# Mutating a minibinder against an AlpA family phage regulatory protein

The target was an AlpA family phage regulatory protein from Bacillaceae.

Target sequence: MEGGEVMAKLGYARASTGKQTLDKQISFLTESGCYKIFTDIQNNTEKEGLKAMLEYAREGDIVIVYKLDRLAKSIQDLHRITNELKEREIDLISLTQNIDTSAERGGMVFHMIEVCAEFERELIVERIKAGIENAREKGVKLGRKEANRLLKEKAYELYRSGEYTMKEITQATGLARATIYRYIEQKKSIE

Starting minibinder: MSEKAKKGIKKLRKYKKERKEIYSKAIKEYEELGEYEEAKAARKEMEETLNVLQYAIDELKKQS

In silico complex, binder last:
């Protein structure tokens, strides 16, 4: 750092597991002249390093990351973080994606969103697919339970009519005799 | 409007269309499964994503 009023370059590195991947990011950030490097290694969603970096950063500083997906995992998160940085007059550099908010004006917002949109898509698709699969498993169980309840109600109606034998009711509904008797007993206890 | 801005807007509109298709399909499937709270959450997420993409389009139009 040379004399006078000087901006600080602040690095941020994040890895989910591999320490070697984190070390590579730190090497690139150090070579970029980062004064201080904040890190996160996580099995959870905590971002203590990111929070500390944002608290440490001052107007005129530069935040440097290796790739944008170290900083944000969605377009919404990216928008929120970059707006905060912009409001605080803190610049952002991504070493591998030709992103430098100090060097370009209006086009840089588009470029950052473009980059983020490309990596976010796979994450969105995977998350939605998992959510739909969970809902289908729950829906199959609920649909099957509802169908059984409707057949039990039909069996109870036939029983109450007094017009059908239990054999006829089991044939009409497909329910086992024991199941029908259990349901009838339940209905009587609720009356 | 510059050719760079026109290309950027075209890409952003493509991303909007793609996101709308992904979320609309998910919303429909959740509704068919009776998971209305999940459908509502997916719709909210879609709207927020589309709003950010539209913001970027509007910013490019201002610079042209």
């Amino acid at each position: 750092m040379e004399g006078g009023e000087v901006m600080a370059k602040l690095g941020y590195a994040r890895a989910s597991t591999g320490k070697q991947t984190l070390d590579k990011q730190i090497s690139f950030l150090t070579e970029s002249g980062c004064y201080k490097i904040f890190t996160d290694i996580q099995n959870n969603t905590e971002k203590e390093g990111l929070k500390a970096m944002l608290e440490y950063a001052r107007e005129g500083d530069i935040v440097i990351v290796y790739k944008l997906d170290r900083l944000a995992k969605s377009i919404q998160d990216l928008h929120r973080i970059t707006n905060e940085l912009k409001e605080r007059e803190i610049d952002l550099i991504s070493l591998t994606q030709n992103i430098d908010t100090s060097a370009e004006r209006g086009g840089m917002v588009f470029h950052m969103i473009e980059v983020c949109a490309e990596f976010e898509r796979e994450l969105i698709v995977e998350r939605i697919k998992a959510g739909i699969e969970n809902a289908r498993e729950k829906g199959v169980k609920l649909g099957r339970k509802e169908a059984n309840r409707l057949l039990k109600e039909k069996a109870y109606e036939l029983y109450r009519s007094g017009e059908y034998t239990m054999k006829e009711i089991t044939q009409a509904t497909g329910l086992a005799r024991a199941t029908i008797y259990r349901y009838i007993e339940q209905k009587k206890s609720i009356e | 409007m510059s050719e760079k801005a026109k290309k950027g807007i075209k890409k952003l509109r493509k991303y909007k269309k793609e996101r709308k298709e992904i979320y609309s399909k998910a919303i429909k499937e959740y509704e068919e499964l009776g998971e209305y709270e999940e459908a509502k959450a997916a719709r909210k997420e879609m709207e927020e994503t589309l709003n950010v993409l539209q913001y970027a389009i509007d910013e490019l139009k201002k610079q042209s």

All structures and binding effects described here were inferred by computation, and none was measured.

## Round 1: E18D/L53N

In the binder's first helix, E18 formed a salt bridge with target R121; in its second, L53 lay against target I75. The E18D/L53N double mutant was predicted to bind worse, so the starting design remained the incumbent.

D18 kept the salt bridge, but N53 only grazed target I75 and I113. Elsewhere, binder I22 picked up target R121, and binder K11 stopped packing against target E114. Putting a polar amide beside hydrophobic residues was the likelier cost, although the mutations were not separated here.

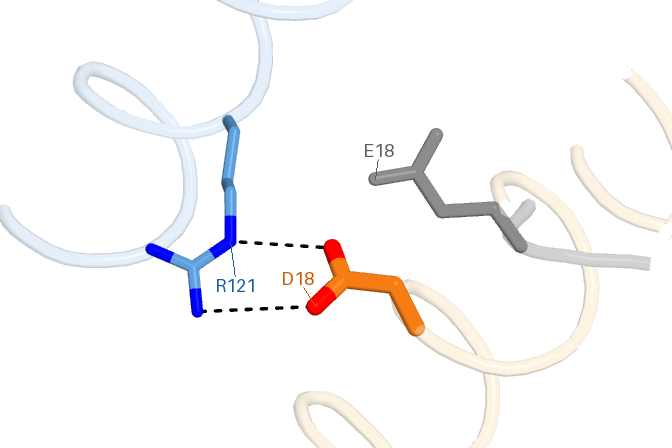
E18D beside target R121, with the old side chain in gray, the new one in orange and target residues in blue. Only one of the repeated predictions is pictured each time, with dashes for its possible hydrogen bonds; only those that persist from model to model count as bonds in the text.

## Round 2: R19L

Binder R19, in the first helix, hydrogen-bonded to the target backbone at A117, formed a salt bridge with E120 and packed against R121 and I124. R19L was predicted to be strongly deleterious and was discarded.

The variant had no reliable pose. Leucine can supply neither the charge nor the side-chain hydrogen bond, and these probably anchored the helix.

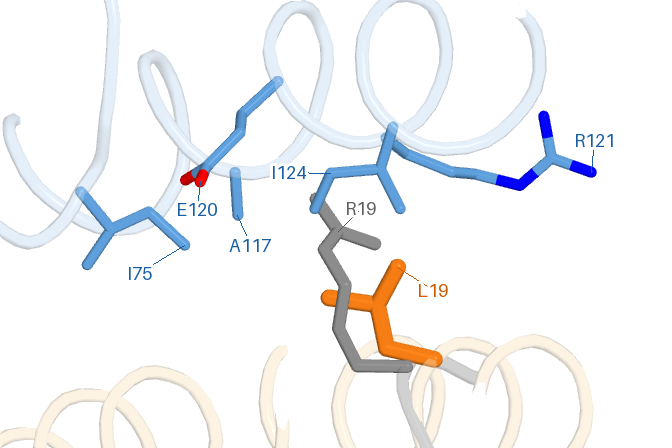
R19L with target A117, E120, R121 and I124.

## Round 3: A42Y

A42, in the binder's second helix, had no persistent contact with the target. With tyrosine there, the design was expected to be a stronger binder, and it became the incumbent.

Y42 reached target I128, and binder Y30 gained a hydrogen bond to the target backbone at I132. Binder Y23 let go of target I128, as did binder L33 of target A135. The ring probably covered hydrophobic surface that alanine was too short to reach.

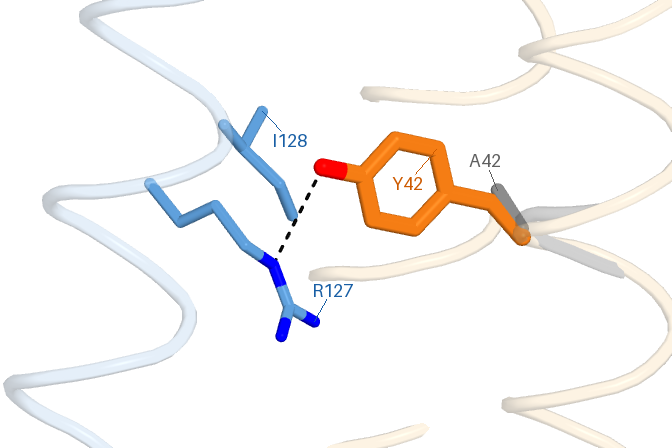
A42Y with target R127 and I128.

## Round 4: E18D/V52R

In the new incumbent, binder E18 only brushed target R121, while V52, in the second helix, packed against target I75 and H79. The prediction for E18D/V52R was much worse binding, and neither mutation was kept.

No dependable pose emerged. A long, charged arginine seemed ill suited to valine's compact site against an isoleucine, but the pairing left the blame uncertain.

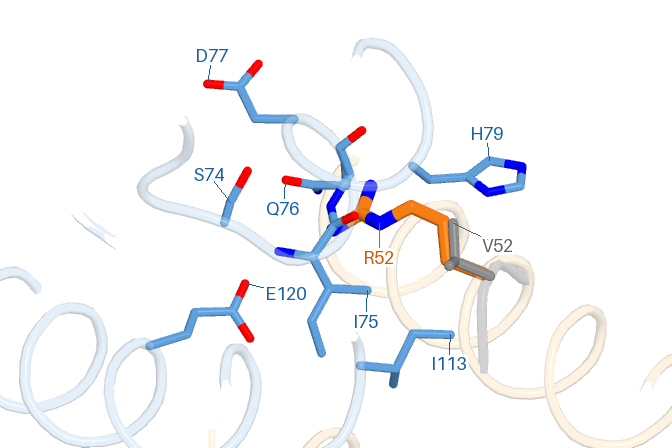
V52R in the superimposed designs, near target I75, Q76 and H79.

## Round 5: A26I

The methyl group of A26, in the binder's first helix, rested on target I128. The A26I variant was expected to be a far weaker binder and was dropped.

It adopted a different pose, in which I26 had no consistent target contact. Although isoleucine suited a hydrophobic partner chemically, there was probably too little room for its branched side chain.

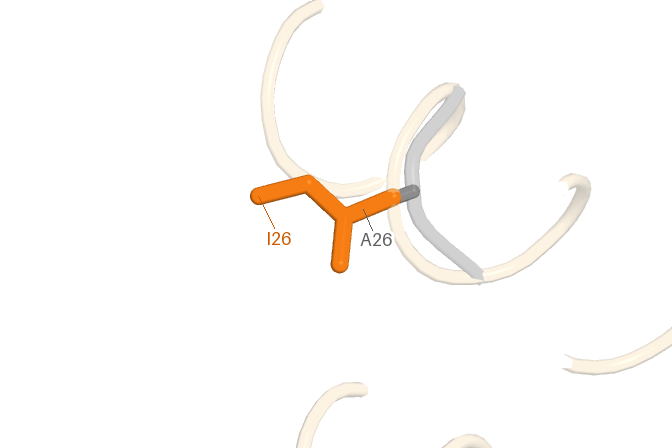
A26I, with the old and new binders superimposed.

## Round 6: E45Y/Q63L

Binder E45, in the second helix, formed a salt bridge with target R127 and a backbone hydrogen bond with target Q76. Near the end of that helix, Q63 hydrogen-bonded to the target backbone at G106. Together, E45Y/Q63L were predicted to be severely deleterious, and the incumbent stood.

The complex could not be modelled with confidence. Tyrosine removed a charge and leucine a hydrogen-bonding amide, and either change could have contributed.

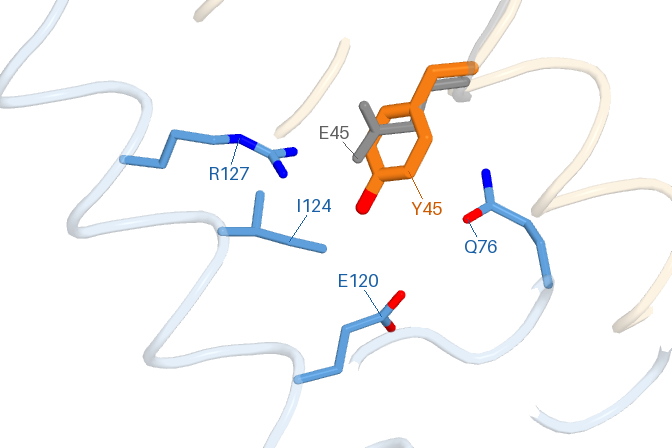
E45Y in the superimposed designs, with target Q76, E120, I124 and R127.

## Round 7: R19L

R19L came up again, now alongside Y42. Binder R19 still engaged the target through the A117 backbone, the E120 salt bridge and packing against R121. This variant too was predicted to bind far worse and was rejected.

Once more there was no trustworthy pose, suggesting that Y42 could not make up for the arginine's polar interactions.

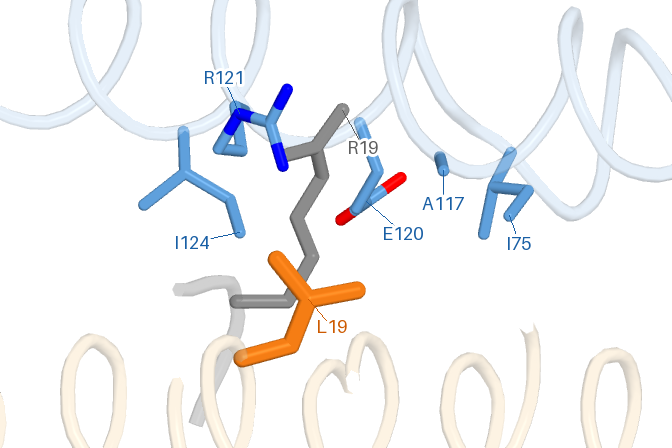
R19L among target A117, E120, R121 and I124.

## Round 8: E48R

E48, in the binder's second helix, lay against target Q76. Reversing its charge with E48R gave a design expected to be a much weaker binder, which was set aside.

The pose shifted, and R48 met target V109 instead. Binder K11 and L12 both lost target F110, and binder Y15 lost a hydrogen bond to target E118. E48 had no salt bridge to lose, so the damage more likely came from the displacement, whose cause the contacts did not reveal.

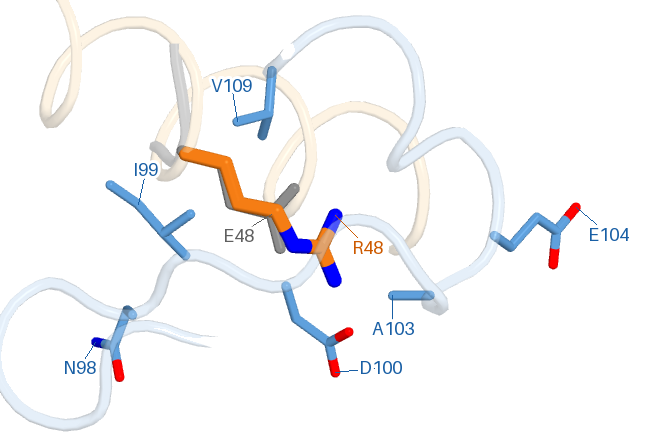
E48R near target D100, E104 and V109.

## Round 9: Y15F/Y30F

Both tyrosines sat in the binder's first helix. Y15 packed along target E114, A117 and E118, hydrogen-bonding to E118; Y30 covered target G131 and I132 and hydrogen-bonded to the I132 backbone. Y15F/Y30F was predicted to be beneficial and became the incumbent, with Y42 retained.

The phenylalanines kept the packing without the hydrogen bonds, and binder L33 regained target A135. The rings evidently mattered more than the hydroxyls, which may not have repaid the cost of leaving water. Neither mutation could be credited alone.

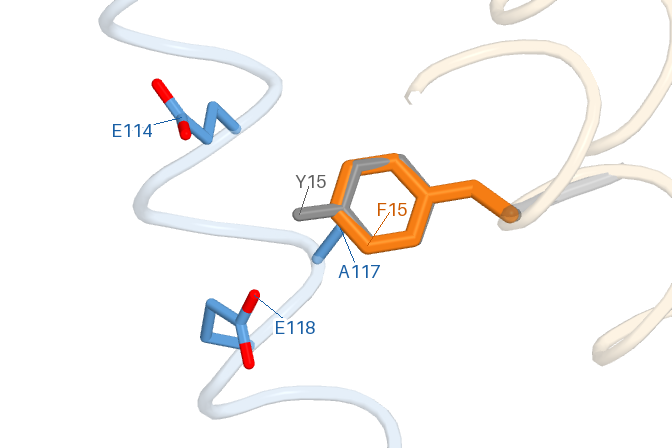
Y15F against target E114, A117 and E118.

## Round 10: L12N

Binder L12, early in the first helix, packed against target F110. L12N was predicted to be neutral, so leucine stayed.

N12 still touched F110. That a polar residue served about equally well suggested a peripheral contact with little need for hydrophobicity.

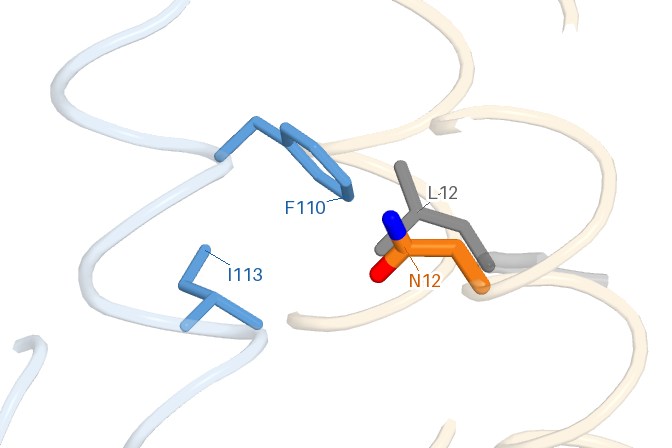
L12N with target F110 and I113.

## Round 11: E29I

Binder E29, late in the first helix, leaned on target I132. The E29I variant was predicted to bind worse and was not adopted.

I29 still met I132, but binder I22 lost target V125 and binder L33 lost target A135. The branched side chain may have disturbed how the neighboring turns sat on the target.

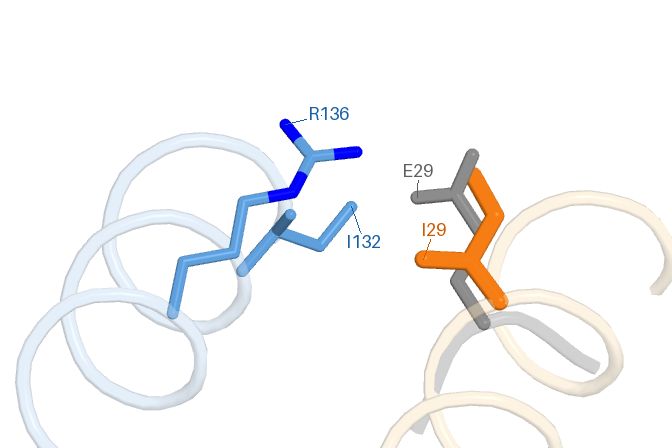
E29I with target I132 and R136.

## Round 12: E18D

Here E18D was made alone, in an incumbent whose E18 scarcely reached target R121. The result was expected to be a stronger binder and took over as incumbent, keeping F15, F30 and Y42.

D18 packed against R121 and formed a salt bridge with it, the shorter side chain apparently placing its carboxylate better. This pointed to L53N and V52R as the liabilities in rounds 1 and 4, though the backgrounds differed.

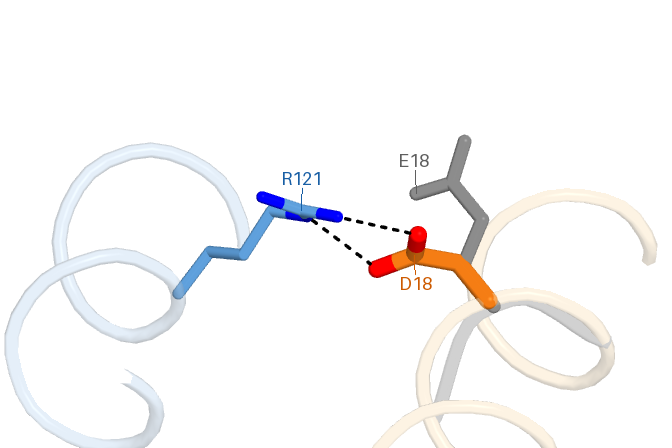
E18D next to target R121.

## Round 13: Y55W

Y55, in the binder's second helix, packed against target H79 and V109. Enlarging it with Y55W left predicted binding essentially unchanged, and the incumbent was kept.

W55 touched the same residues, so the larger ring seemed to find no additional useful surface.

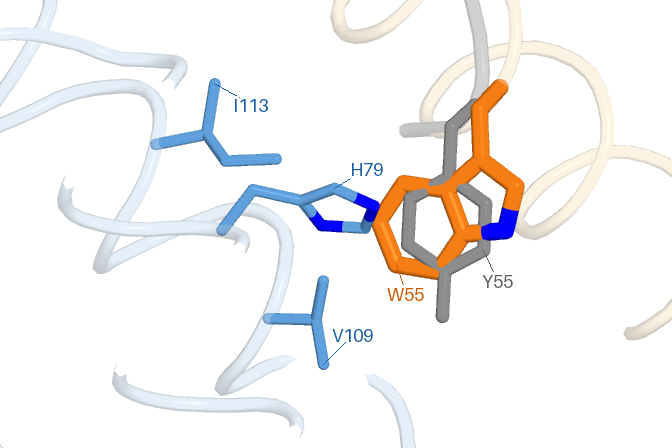
Y55W with target H79, V109 and I113.

## Round 14: Q63N

Binder Q63 now rested on the target loop at G106 and hydrogen-bonded to the backbone of G107. Q63N was predicted to bind about equally well and was not carried forward.

The shorter amide made no lasting target contact, implying that this end of the binder contributed little. That cast more suspicion on E45Y in round 6, although leucine at position 63 was never tested alone.

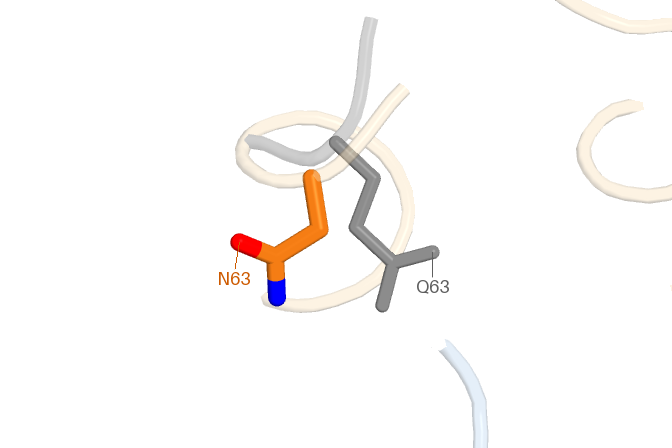
Q63N, with the old and new binders superimposed.

## Round 15: E29A

In this incumbent, binder E29 packed against target I132 and also formed a salt bridge with target R136. The predicted effect of E29A was neutral, and glutamate remained.

A29 kept the I132 contact without the salt bridge. The charge therefore looked dispensable, favoring shape as the explanation for isoleucine's poorer showing.

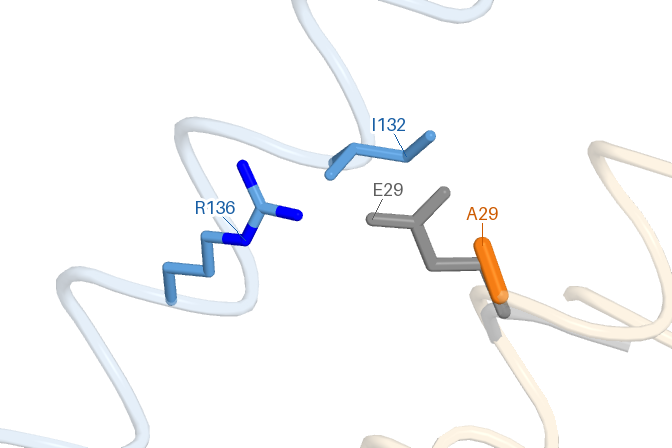
E29A beside target I132 and R136.

## Round 16: L33F

L33, at the end of the binder's first helix, packed against target R136. L33F was predicted to be highly deleterious, leaving the incumbent in place.

F33 touched target A135 and R136, but the pose shifted. Binder V52 gained target I113, while binder E29 lost its salt bridge to R136. Since E29A had shed that bridge harmlessly, the likelier problem was the bulky ring pushing the binder out of position.

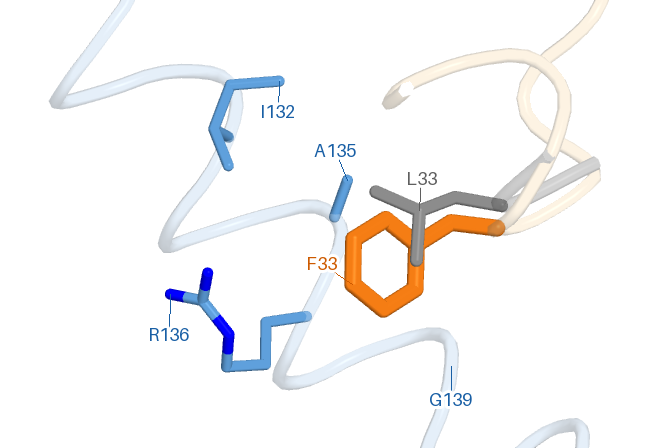
L33F with target I132, A135 and R136.

## Round 17: Y55T

Y55T replaced the binder ring lying on target H79 and V109 with a small polar side chain. It was predicted to bind about as well as the incumbent, which stayed.

T55 had no stable target contact, and binder L60 lost target F110. With tryptophan also neutral, position 55 appeared to add little.

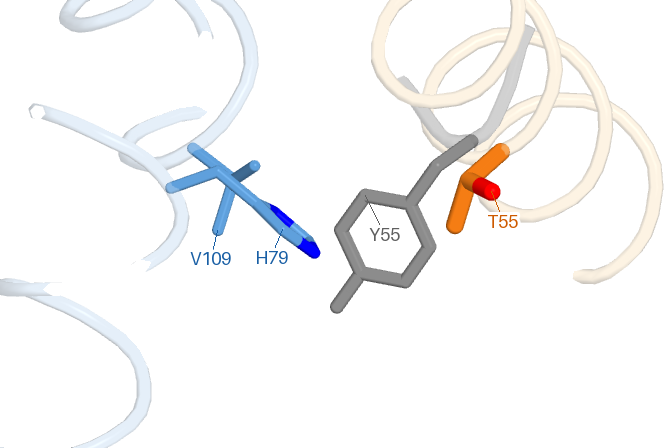
Y55T with target H79 and V109.

## The final design

The best design was that of round 12, carrying Y15F/E18D/Y30F/A42Y. It had a confidently modelled interface and was predicted to bind far better than the starting design.

Final sequence: MSEKAKKGIKKLRKFKKDRKEIYSKAIKEFEELGEYEEAKAYRKEMEETLNVLQYAIDELKKQS

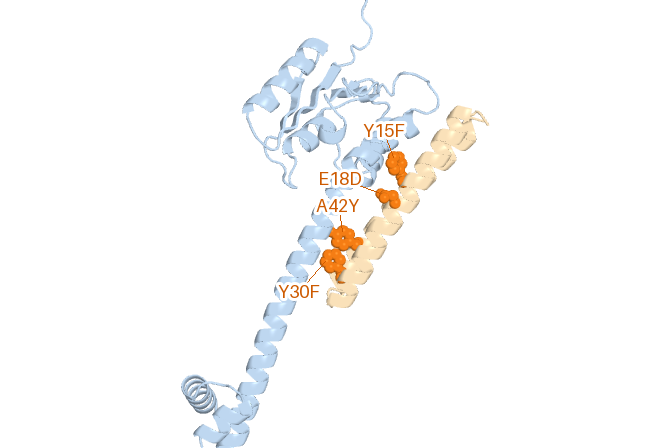
The final complex, with the target in pale blue, the binder in pale orange and side chains that differ from the start as orange spheres.

## What this target wants from a binder

The predictions favored a first binder helix running along the target from E114 to R136, with mixed polar and hydrophobic contacts. Arginine at binder position 19 had the clearest support, engaging target E120 and the A117 backbone, and aspartate at 18 paired with target R121. Phenylalanines at 15 and 30, tested only together, covered the target around A117 and G131 to A135. Target I128 was best served by a small alanine at 26 and a tyrosine at 42, which in the final model also hydrogen-bonded to target R127.

On the binder's second helix, the predictions favored keeping E48 against target Q76. Less directly, because the evidence came from double mutants, they supported E45 opposite target R127 and hydrophobic V52 and L53 against target I75. Binder positions 12, 55 and 63 tolerated the single mutations tried, and 29 accepted alanine.

The changes to avoid, by these predictions, were leucine at binder position 19, isoleucine at 26 or 29, phenylalanine at 33 and arginine at 48. Added bulk was predicted to help where it reached the target from a previously idle position, but was neutral or harmful where the binder already made contact.